Editing an antibody Fv against a VRR-NUC domain-containing protein

The target was a VRR-NUC domain-containing protein from Sphingomonadales: MAAPWFMQEARKRTAGKRRSGSGKRADGMAERPVQRGAIRLLAMHGVEAVHVPNGTHLAGDKLARIKQMAALRKDGLRPGFPDLILFNRKVQLQVGFLEVKREIGNDLSEDQEDWRDDLIAWGFPWAMIRLPEEAVAAIREWGWIR

The starting Fv, numbered sequentially along each chain, was: VH: EVQLVQSGAEVKKPGASVKVSCKASGYDFTKNIMYWVRQAPGQGLEWIGEISPELGIANFNEKFKSRATLTVDTSTSTAYLELSSLRSEDTAVYYCARGRRHHYWGQGTLVTVSS VL: DIQMTQSPSSLSASVGDRVTITCKASQNIFGEIAWFQQKPGKAPKGLIRSASTLLSGVPSRFSGSGSGTDFTLTISSLQPEDFATYYCQQRGKLPRTFGQGTKVEIK

Computed backbone of the complex, before any changes:
Amino acid sequence: MAAPWFMQEARKRTAGKRRSGSGKRADGMAERPVQRGAIRLLAMHGVEAVHVPNGTHLAGDKLARIKQMAALRKDGLRPGFPDLILFNRKVQLQVGFLEVKREIGNDLSEDQEDWRDDLIAWGFPWAMIRLPEEAVAAIREWGWIR
Amino acid sequence: EVQLVQSGAEVKKPGASVKVSCKASGYDFTKNIMYWVRQAPGQGLEWIGEISPELGIANFNEKFKSRATLTVDTSTSTAYLELSSLRSEDTAVYYCARGRRHHYWGQGTLVTVSS
Amino acid sequence: DIQMTQSPSSLSASVGDRVTITCKASQNIFGEIAWFQQKPGKAPKGLIRSASTLLSGVPSRFSGSGSGTDFTLTISSLQPEDFATYYCQQRGKLPRTFGQGTKVEIK
Repeated sequence: MAAPWFMQEARKRTAGKRRSGSGKRADGMAERPVQRGAIRLLAMHGVEAVHVPNGTHLAGDKLARIKQMAALRKDGLRPGFPDLILFNRKVQLQVGFLEVKREIGNDLSEDQEDWRDDLIAWGFPWAMIRLPEEAVAAIREWGWIR
Repeated sequence: EVQLVQSGAEVKKPGASVKVSCKASGYDFTKNIMYWVRQAPGQGLEWIGEISPELGIANFNEKFKSRATLTVDTSTSTAYLELSSLRSEDTAVYYCARGRRHHYWGQGTLVTVSS
Repeated sequence: DIQMTQSPSSLSASVGDRVTITCKASQNIFGEIAWFQQKPGKAPKGLIRSASTLLSGVPSRFSGSGSGTDFTLTISSLQPEDFATYYCQQRGKLPRTFGQGTKVEIK
């Protein structure tokens, strides 16, 4: 089945940044196009994807940043939370989580692994995606769609 | 530093139960999932289940779900595996392992089930 | 359950050889594979997490790769201390299943 046009468009932009496919500058699809593409594809299947902005920048010197982080943790911050919360709009109480990575890039951080392990142990479905179509594969494996 | 120290070897008859302990030290026991894994003689590793100590939530390999119980005592940082209705094929070394970051395993507890 | 199929089940290799062990998952595991080394009479030791991340204290001759369902552990230059059985484990879904193991014999 052919990919939707916005998937093809995102891949064109990413492909324009590659040099030789296997060179040290071959970085594949960037994270933002992966995330945006995933949100669009999930919406076509009745799944609402909510972005959790995890990238907090702290200002000031080292001591100021330590104090700010301590305050954020008191506010309920726990580093490494997944990028997207998924709600199946067609089925009550179906919630899942997606970690989004660029196509070619780093694996999970230790904080992200901790969140994965906890969410899975608590009974929530979790997946990591590096391409938008993998979001649909994830919800299919979760049994949210055929 | 991080240690997982298991109880000693056990010999049991078929139909009995066994309870293996795993005492953790050197890390925050309540915040780290504990795995239980076994290895029959000459065989590979088999995941039995895991427990989230803070919440007491356990998940099992379906093969063991009806016979296995995972518990913790957070005051002593000790995890327990209880396996009931033992059979000869349950003869194995039983390991606890910290589920996060894969670094730390207990020394193993040999459970022998024989008539 | 996700079945993890390792190949080969055993191999013999000489010191200095490049050794490759593969692990195939029956379903997508999202790169959540770990590799372990076990020597006779000892508990397993972790080598790699999340497909390619080398654990602290593991020699750099070990590396992991793969995505989706196909994963590889490579020992770039086999050493005498690398005689062991190697296991993969998937951690992306419950139950967290192991492969059957690959015995590496130094010859």

All structures and binding effects here were computed, not measured.

Carrying VH Ile57Val/Arg101Gln, the first mutant was predicted to bind far more weakly than the start, which remained the working design. Ile57 in CDR-H2 had rested against target Trp122, and Arg101 in CDR-H3 had formed salt bridges with target Glu110 and Asp114. No reliable complex emerged, so the smaller hydrophobic side chain, the lost charge or both could have been responsible.

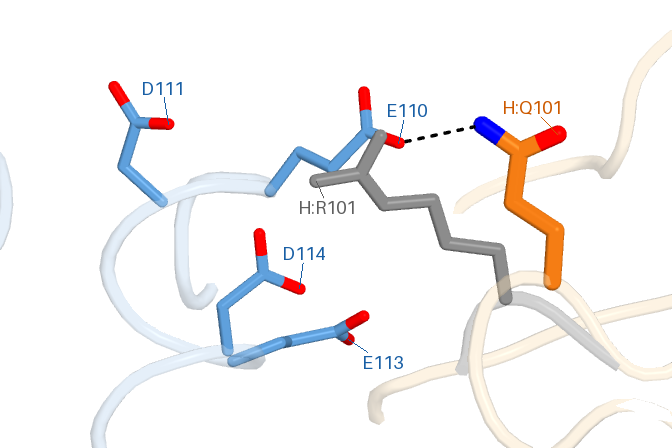
VH Arg101Gln near target Glu110 and Asp114, with the old side chain gray, the new one orange and target residues blue. The close-ups each come from a single predicted structure, whose polar contacts are dashed; the text follows the consensus of the predictions, so the two can differ.

After VL Phe30Tyr/Lys93Arg, the binder showed a large loss in predicted affinity relative to the working design. Phe30 in CDR-L1 had lain against target Ala127 and Met128, while Lys93 in CDR-L3 had paired with target Glu141. An added hydroxyl or a bulkier charged group may have fitted poorly, but the mutant could not be placed well enough to tell.

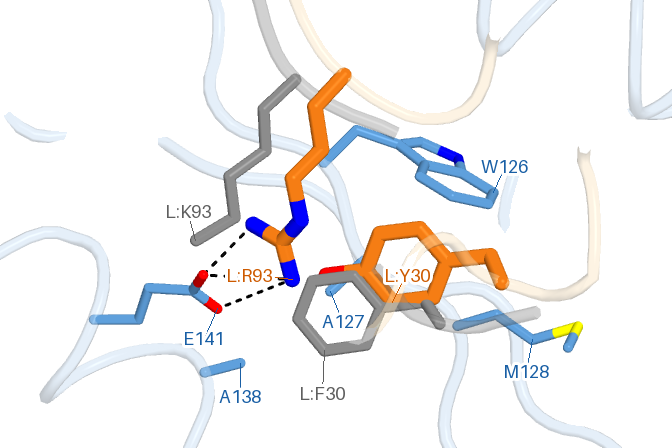
VL Phe30Tyr/Lys93Arg with target Ala127, Met128 and Glu141.

VH Ile57Tyr/VL Ser52Leu was predicted to be highly detrimental to binding. It put a large ring where isoleucine had met target Trp122, and removed the CDR-L2 hydroxyl that hydrogen-bonded to target Asp107. With the binding mode unresolved, crowding and the missing bond were both plausible causes.

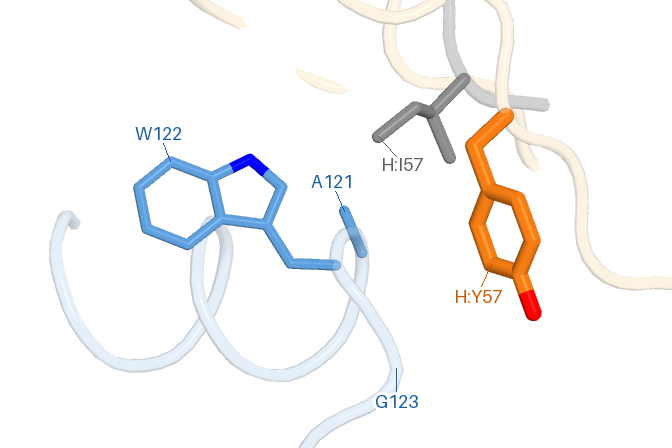
VH Ile57Tyr beside target Ala121, Trp122 and Gly123.

The computed effect of VH Gly99Tyr/VL Arg91Met on binding was about neutral, and the pair was not kept. Arg91 in CDR-L3 had bridged to target Asp117 while sitting near the positive target Arg116; methionine only grazed target Ile120. Tyr99 in CDR-H3 lost glycine's faint contact with target Asp117. Relief of repulsion, plus a new salt bridge from VH Arg101 to target Asp111, may have offset the losses.

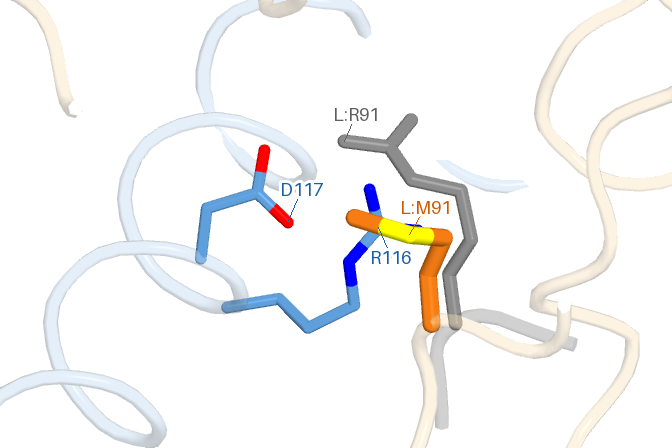
VL Arg91Met next to target Arg116 and Asp117.

Introducing VH Ile57Tyr/VL Phe30Met sharply lowered predicted affinity and left no trustworthy pose. Tyrosine again replaced the isoleucine against target Trp122, and a flexible chain replaced the ring on target Ala127 and Met128. Both hydrophobic contacts may be sensitive to shape, although neither edit was tested alone.

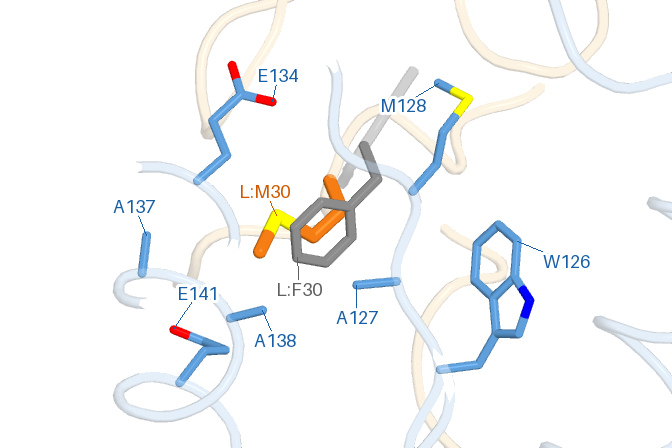
VL Phe30Met among target Ala127, Met128, Ala137 and Ala138.

For VH Ile33Val/VL Arg91Leu, the modelled result was a large loss in binding, so the start still stood. Ile33 in CDR-H1 had contacted target Asp117 and Ala121, and Arg91 had paired with that same aspartate. The mutant had no dependable pose. Since losing Arg91 had been tolerated once, the shorter valine or leucine's branched shape seemed likelier causes than charge alone.

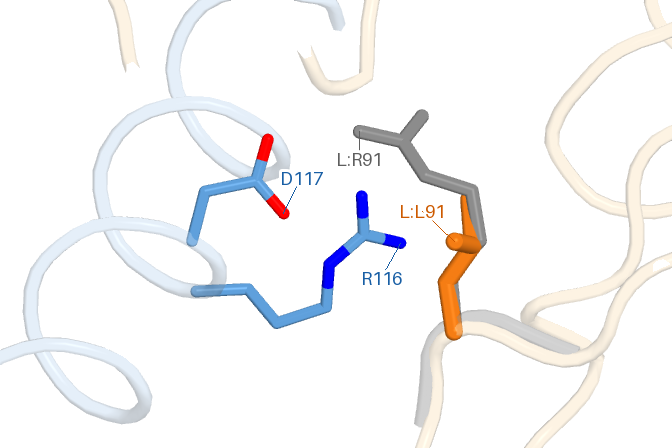
VL Arg91Leu laid onto the earlier design's pose, with target Arg116 and Asp117.

Carrying VH Gly99Phe/VL Gly92Ile, the Fv was predicted to be a stronger binder and became the working design. Phe99 brushed target Glu113 instead of Asp117. Ile92 in CDR-L3 kept glycine's light contacts with target Ile120 and Trp126 and just reached Arg116, while VH Arg101 gained a salt bridge to target Asp111. With so little new direct contact, replacing flexible glycines may have helped by steadying the loops, but neither edit could be credited separately.

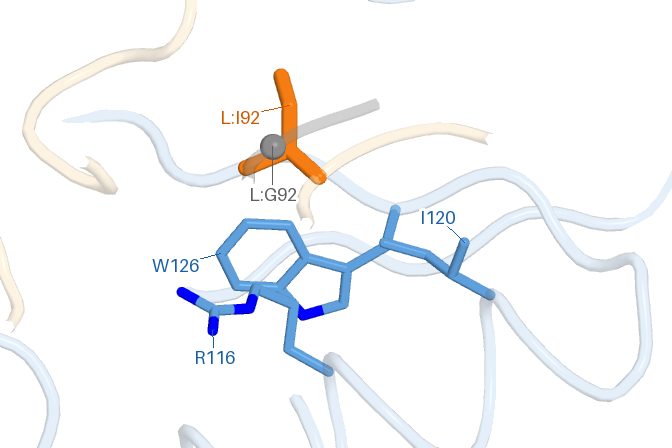
VL Gly92Ile with target Arg116, Ile120 and Trp126.

After VH Ser52Leu/VL Glu32Gln, computed affinity fell far below that of the new working design. Ser52 in CDR-H2 had skimmed target Ala121 and Trp122. Glu32 in CDR-L1 had formed a salt bridge with target Arg116 and leaned on Leu108 and Trp126. Added bulk and lost charge could both have hurt, though there was no credible complex to inspect.

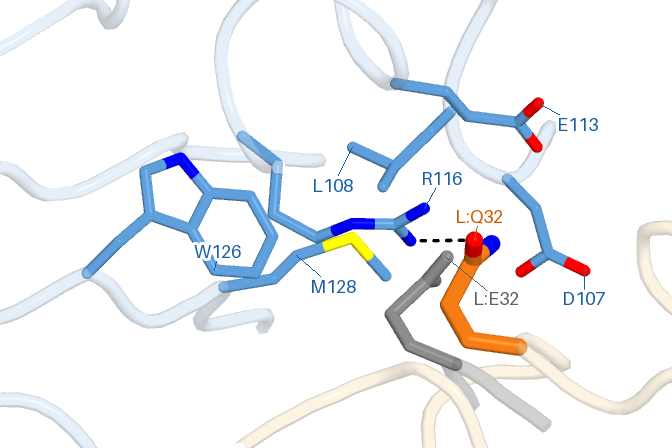
VL Glu32Gln in the double mutant, with target Leu108, Arg116 and Trp126.

VL Glu32Gln alone was predicted to be detrimental to binding, though less severely, and was dropped. Glutamine hydrogen-bonded to target Glu113 and Arg116 but gave up the salt bridge and the Trp126 contact. VL Arg49 also lost its bond to the target Leu108 backbone. Neutral hydrogen bonds apparently could not replace the charge pair, and the milder loss suggested that VH Ser52Leu had added harm in the previous mutant.

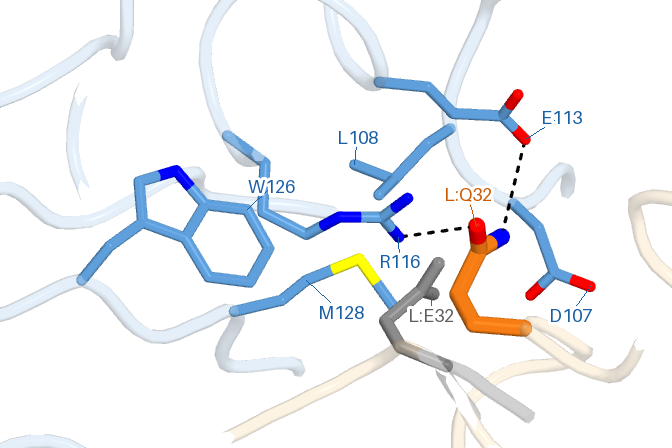
VL Glu32Gln alone, with target Glu113, Arg116 and Trp126.

The modelled effect of VH Arg100Asn/VL Arg49Lys on binding was strongly detrimental. Arg100 in CDR-H3 had paired with target Asp114 and Asp118, despite lying near target Arg78. Framework Arg49 had engaged target Glu113 and the Leu108 backbone. Asparagine has no charge and lysine spans two partners less readily than arginine, but the uncertain pose left the cause open.

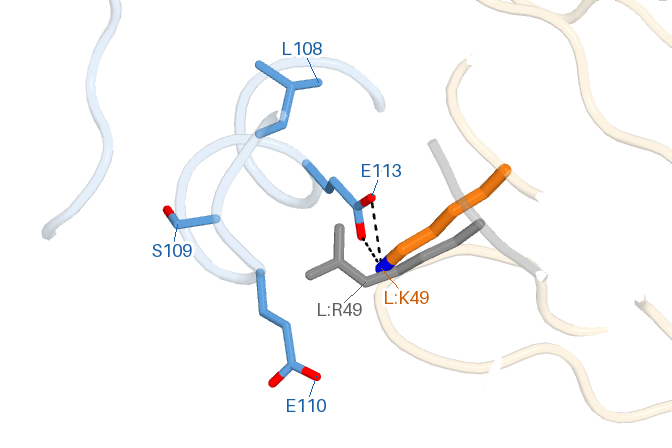
VL Arg49Lys near target Leu108, Glu110 and Glu113.

Introducing VH Glu54Arg/Arg100Asn raised predicted affinity, and both edits joined the working design. Glu54 in CDR-H2 had made no lasting contact, whereas Arg54 took over the salt bridge to target Asp118, along with the proximity to Arg78. Asn100 hydrogen-bonded to target Asp114. The pose shifted, pairing VH Lys31 rather than VH Arg101 with that aspartate. Relocating the positive charge while removing a negative one probably suited this acidic helix.

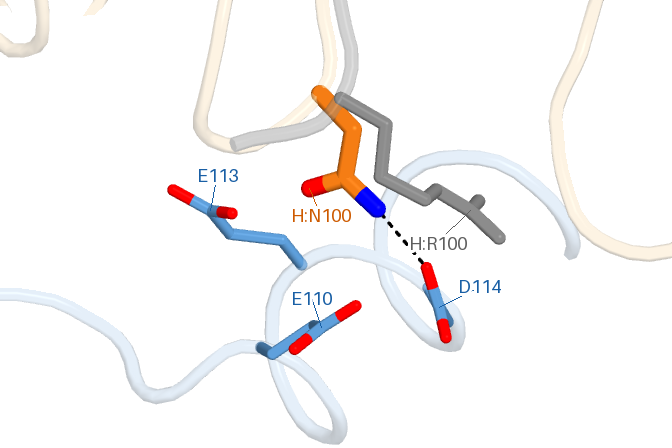
VH Arg100Asn with target Glu110, Glu113 and Asp114, the old binder laid onto the new pose.

For VH Leu55Ile/VL Glu32Lys, the result was a steep loss in predicted binding, with no convincing placement on the target. Leu55 in CDR-H2 had nestled against target Asp118 and Trp122, and isoleucine changed its branching. Lys32 put a positive charge where glutamate had paired with target Arg116. Repulsion there would fit the earlier glutamine result, although the VH edit may have contributed.

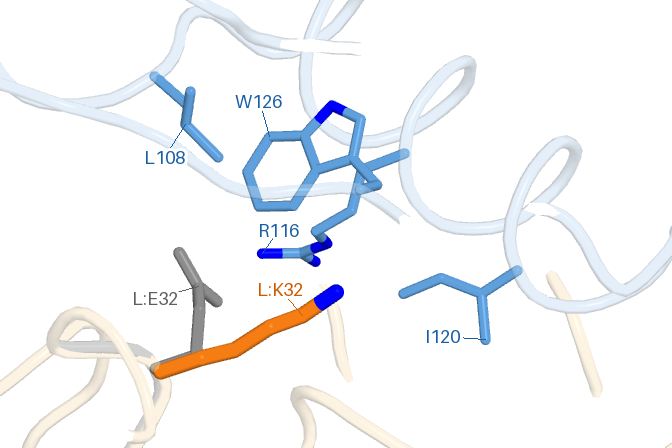
VL Glu32Lys laid onto the earlier design's pose, with target Arg116 and Trp126.

Carrying VH Asp28Thr, the Fv was expected to bind more strongly, and the edit was kept. Neither residue at this CDR-H1 position touched the target consistently, and VL Gln27 lost a hydrogen bond to target Glu141, so the contacts did not explain the gain. Weaker long-range repulsion from the acidic site was one possibility.

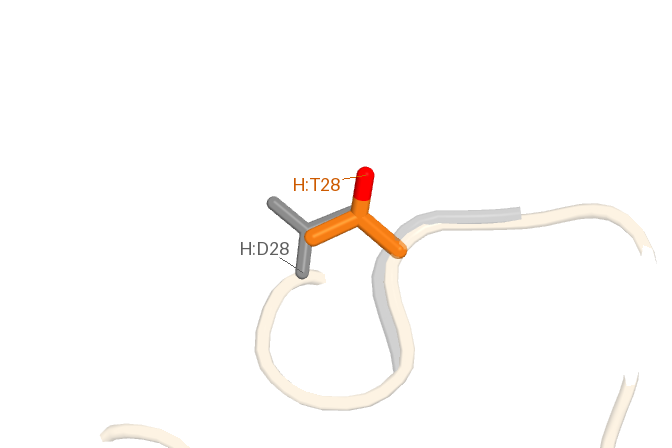
VH Asp28Thr, with no target residue close enough to draw.

After VH Ser52Ala, the binder showed a loss in predicted affinity, so serine stayed. It had only just reached target Asp118, while alanine made no stable contact, and VL Asn28 lost a backbone hydrogen bond to target Glu141. Together with the leucine mutant, this suggested a preference for a small polar residue.

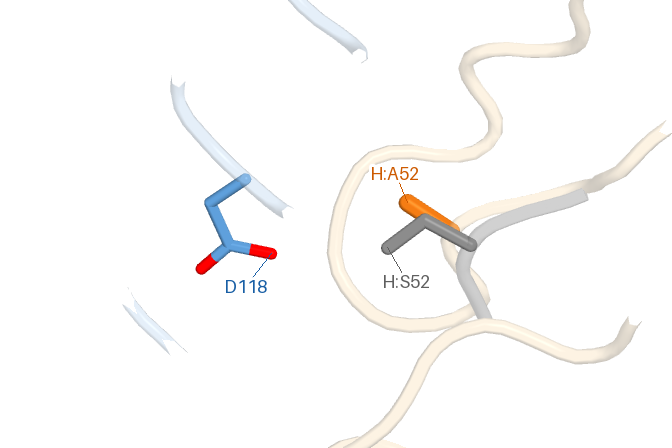
VH Ser52Ala near target Asp118.

VH Asn32Lys was predicted to be roughly neutral for binding and was not adopted. Asn32 in CDR-H1 had grazed target Asp114, and lysine formed salt bridges with both it and Glu110. However, neighboring VH Lys31 lost its own bridge to that aspartate, so the new charge seemed largely to displace an existing one.

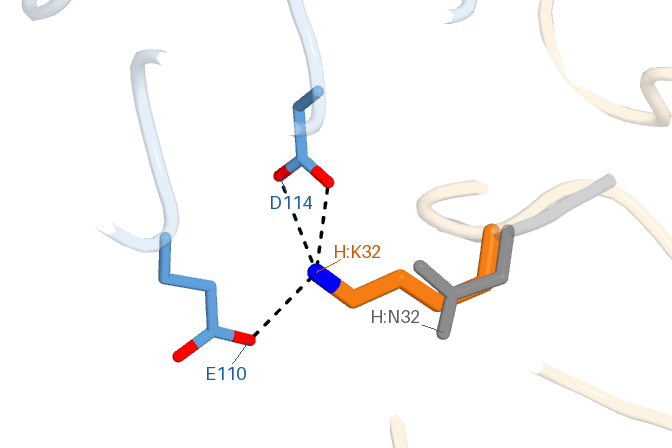
VH Asn32Lys with target Glu110 and Asp114.

The best design combined VH Asp28Thr/Glu54Arg/Gly99Phe/Arg100Asn with VL Gly92Ile. It had a confidently modelled interface and was predicted to bind far better than the start: VH: EVQLVQSGAEVKKPGASVKVSCKASGYTFTKNIMYWVRQAPGQGLEWIGEISPRLGIANFNEKFKSRATLTVDTSTSTAYLELSSLRSEDTAVYYCARFNRHHYWGQGTLVTVSS VL: DIQMTQSPSSLSASVGDRVTITCKASQNIFGEIAWFQQKPGKAPKGLIRSASTLLSGVPSRFSGSGSGTDFTLTISSLQPEDFATYYCQQRIKLPRTFGQGTKVEIK

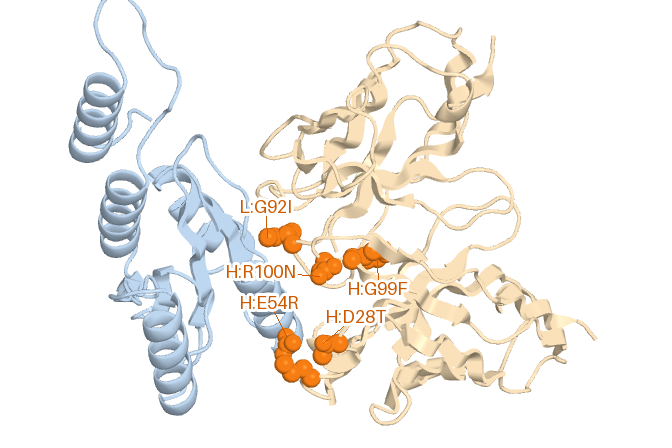
The whole final complex, with the target pale blue, the binder pale orange and side chains that differ from the start as orange spheres.

Overall, the predictions favored positive side chains spread along the target's acidic helix: VH Lys31 at Glu110 and Asp114, VH Arg54 at Asp118, and VH Arg101 and VL Arg49 at Glu113. Target Arg116 called for a negative partner, VL Glu32. Hydrophobic side chains surrounded these pairs, with VH Ile33 against target Asp117, VH Leu55 and Ile57 on Trp122, VL Leu94 on Ile120, VL Ile92 on Trp126, and VL Phe30 on Ala127, Ala137 and Ala138.

The predictions also favored serine at VH 52 and neutral threonine over aspartate at VH 28. They argued against neutralizing or reversing VL Glu32, and gave no reward for another lysine beside VH Lys31. Every mutant that altered VH Ile33, Leu55, Ile57 or VL Phe30 fared badly, though always with a second edit, so even conservative swaps there looked risky.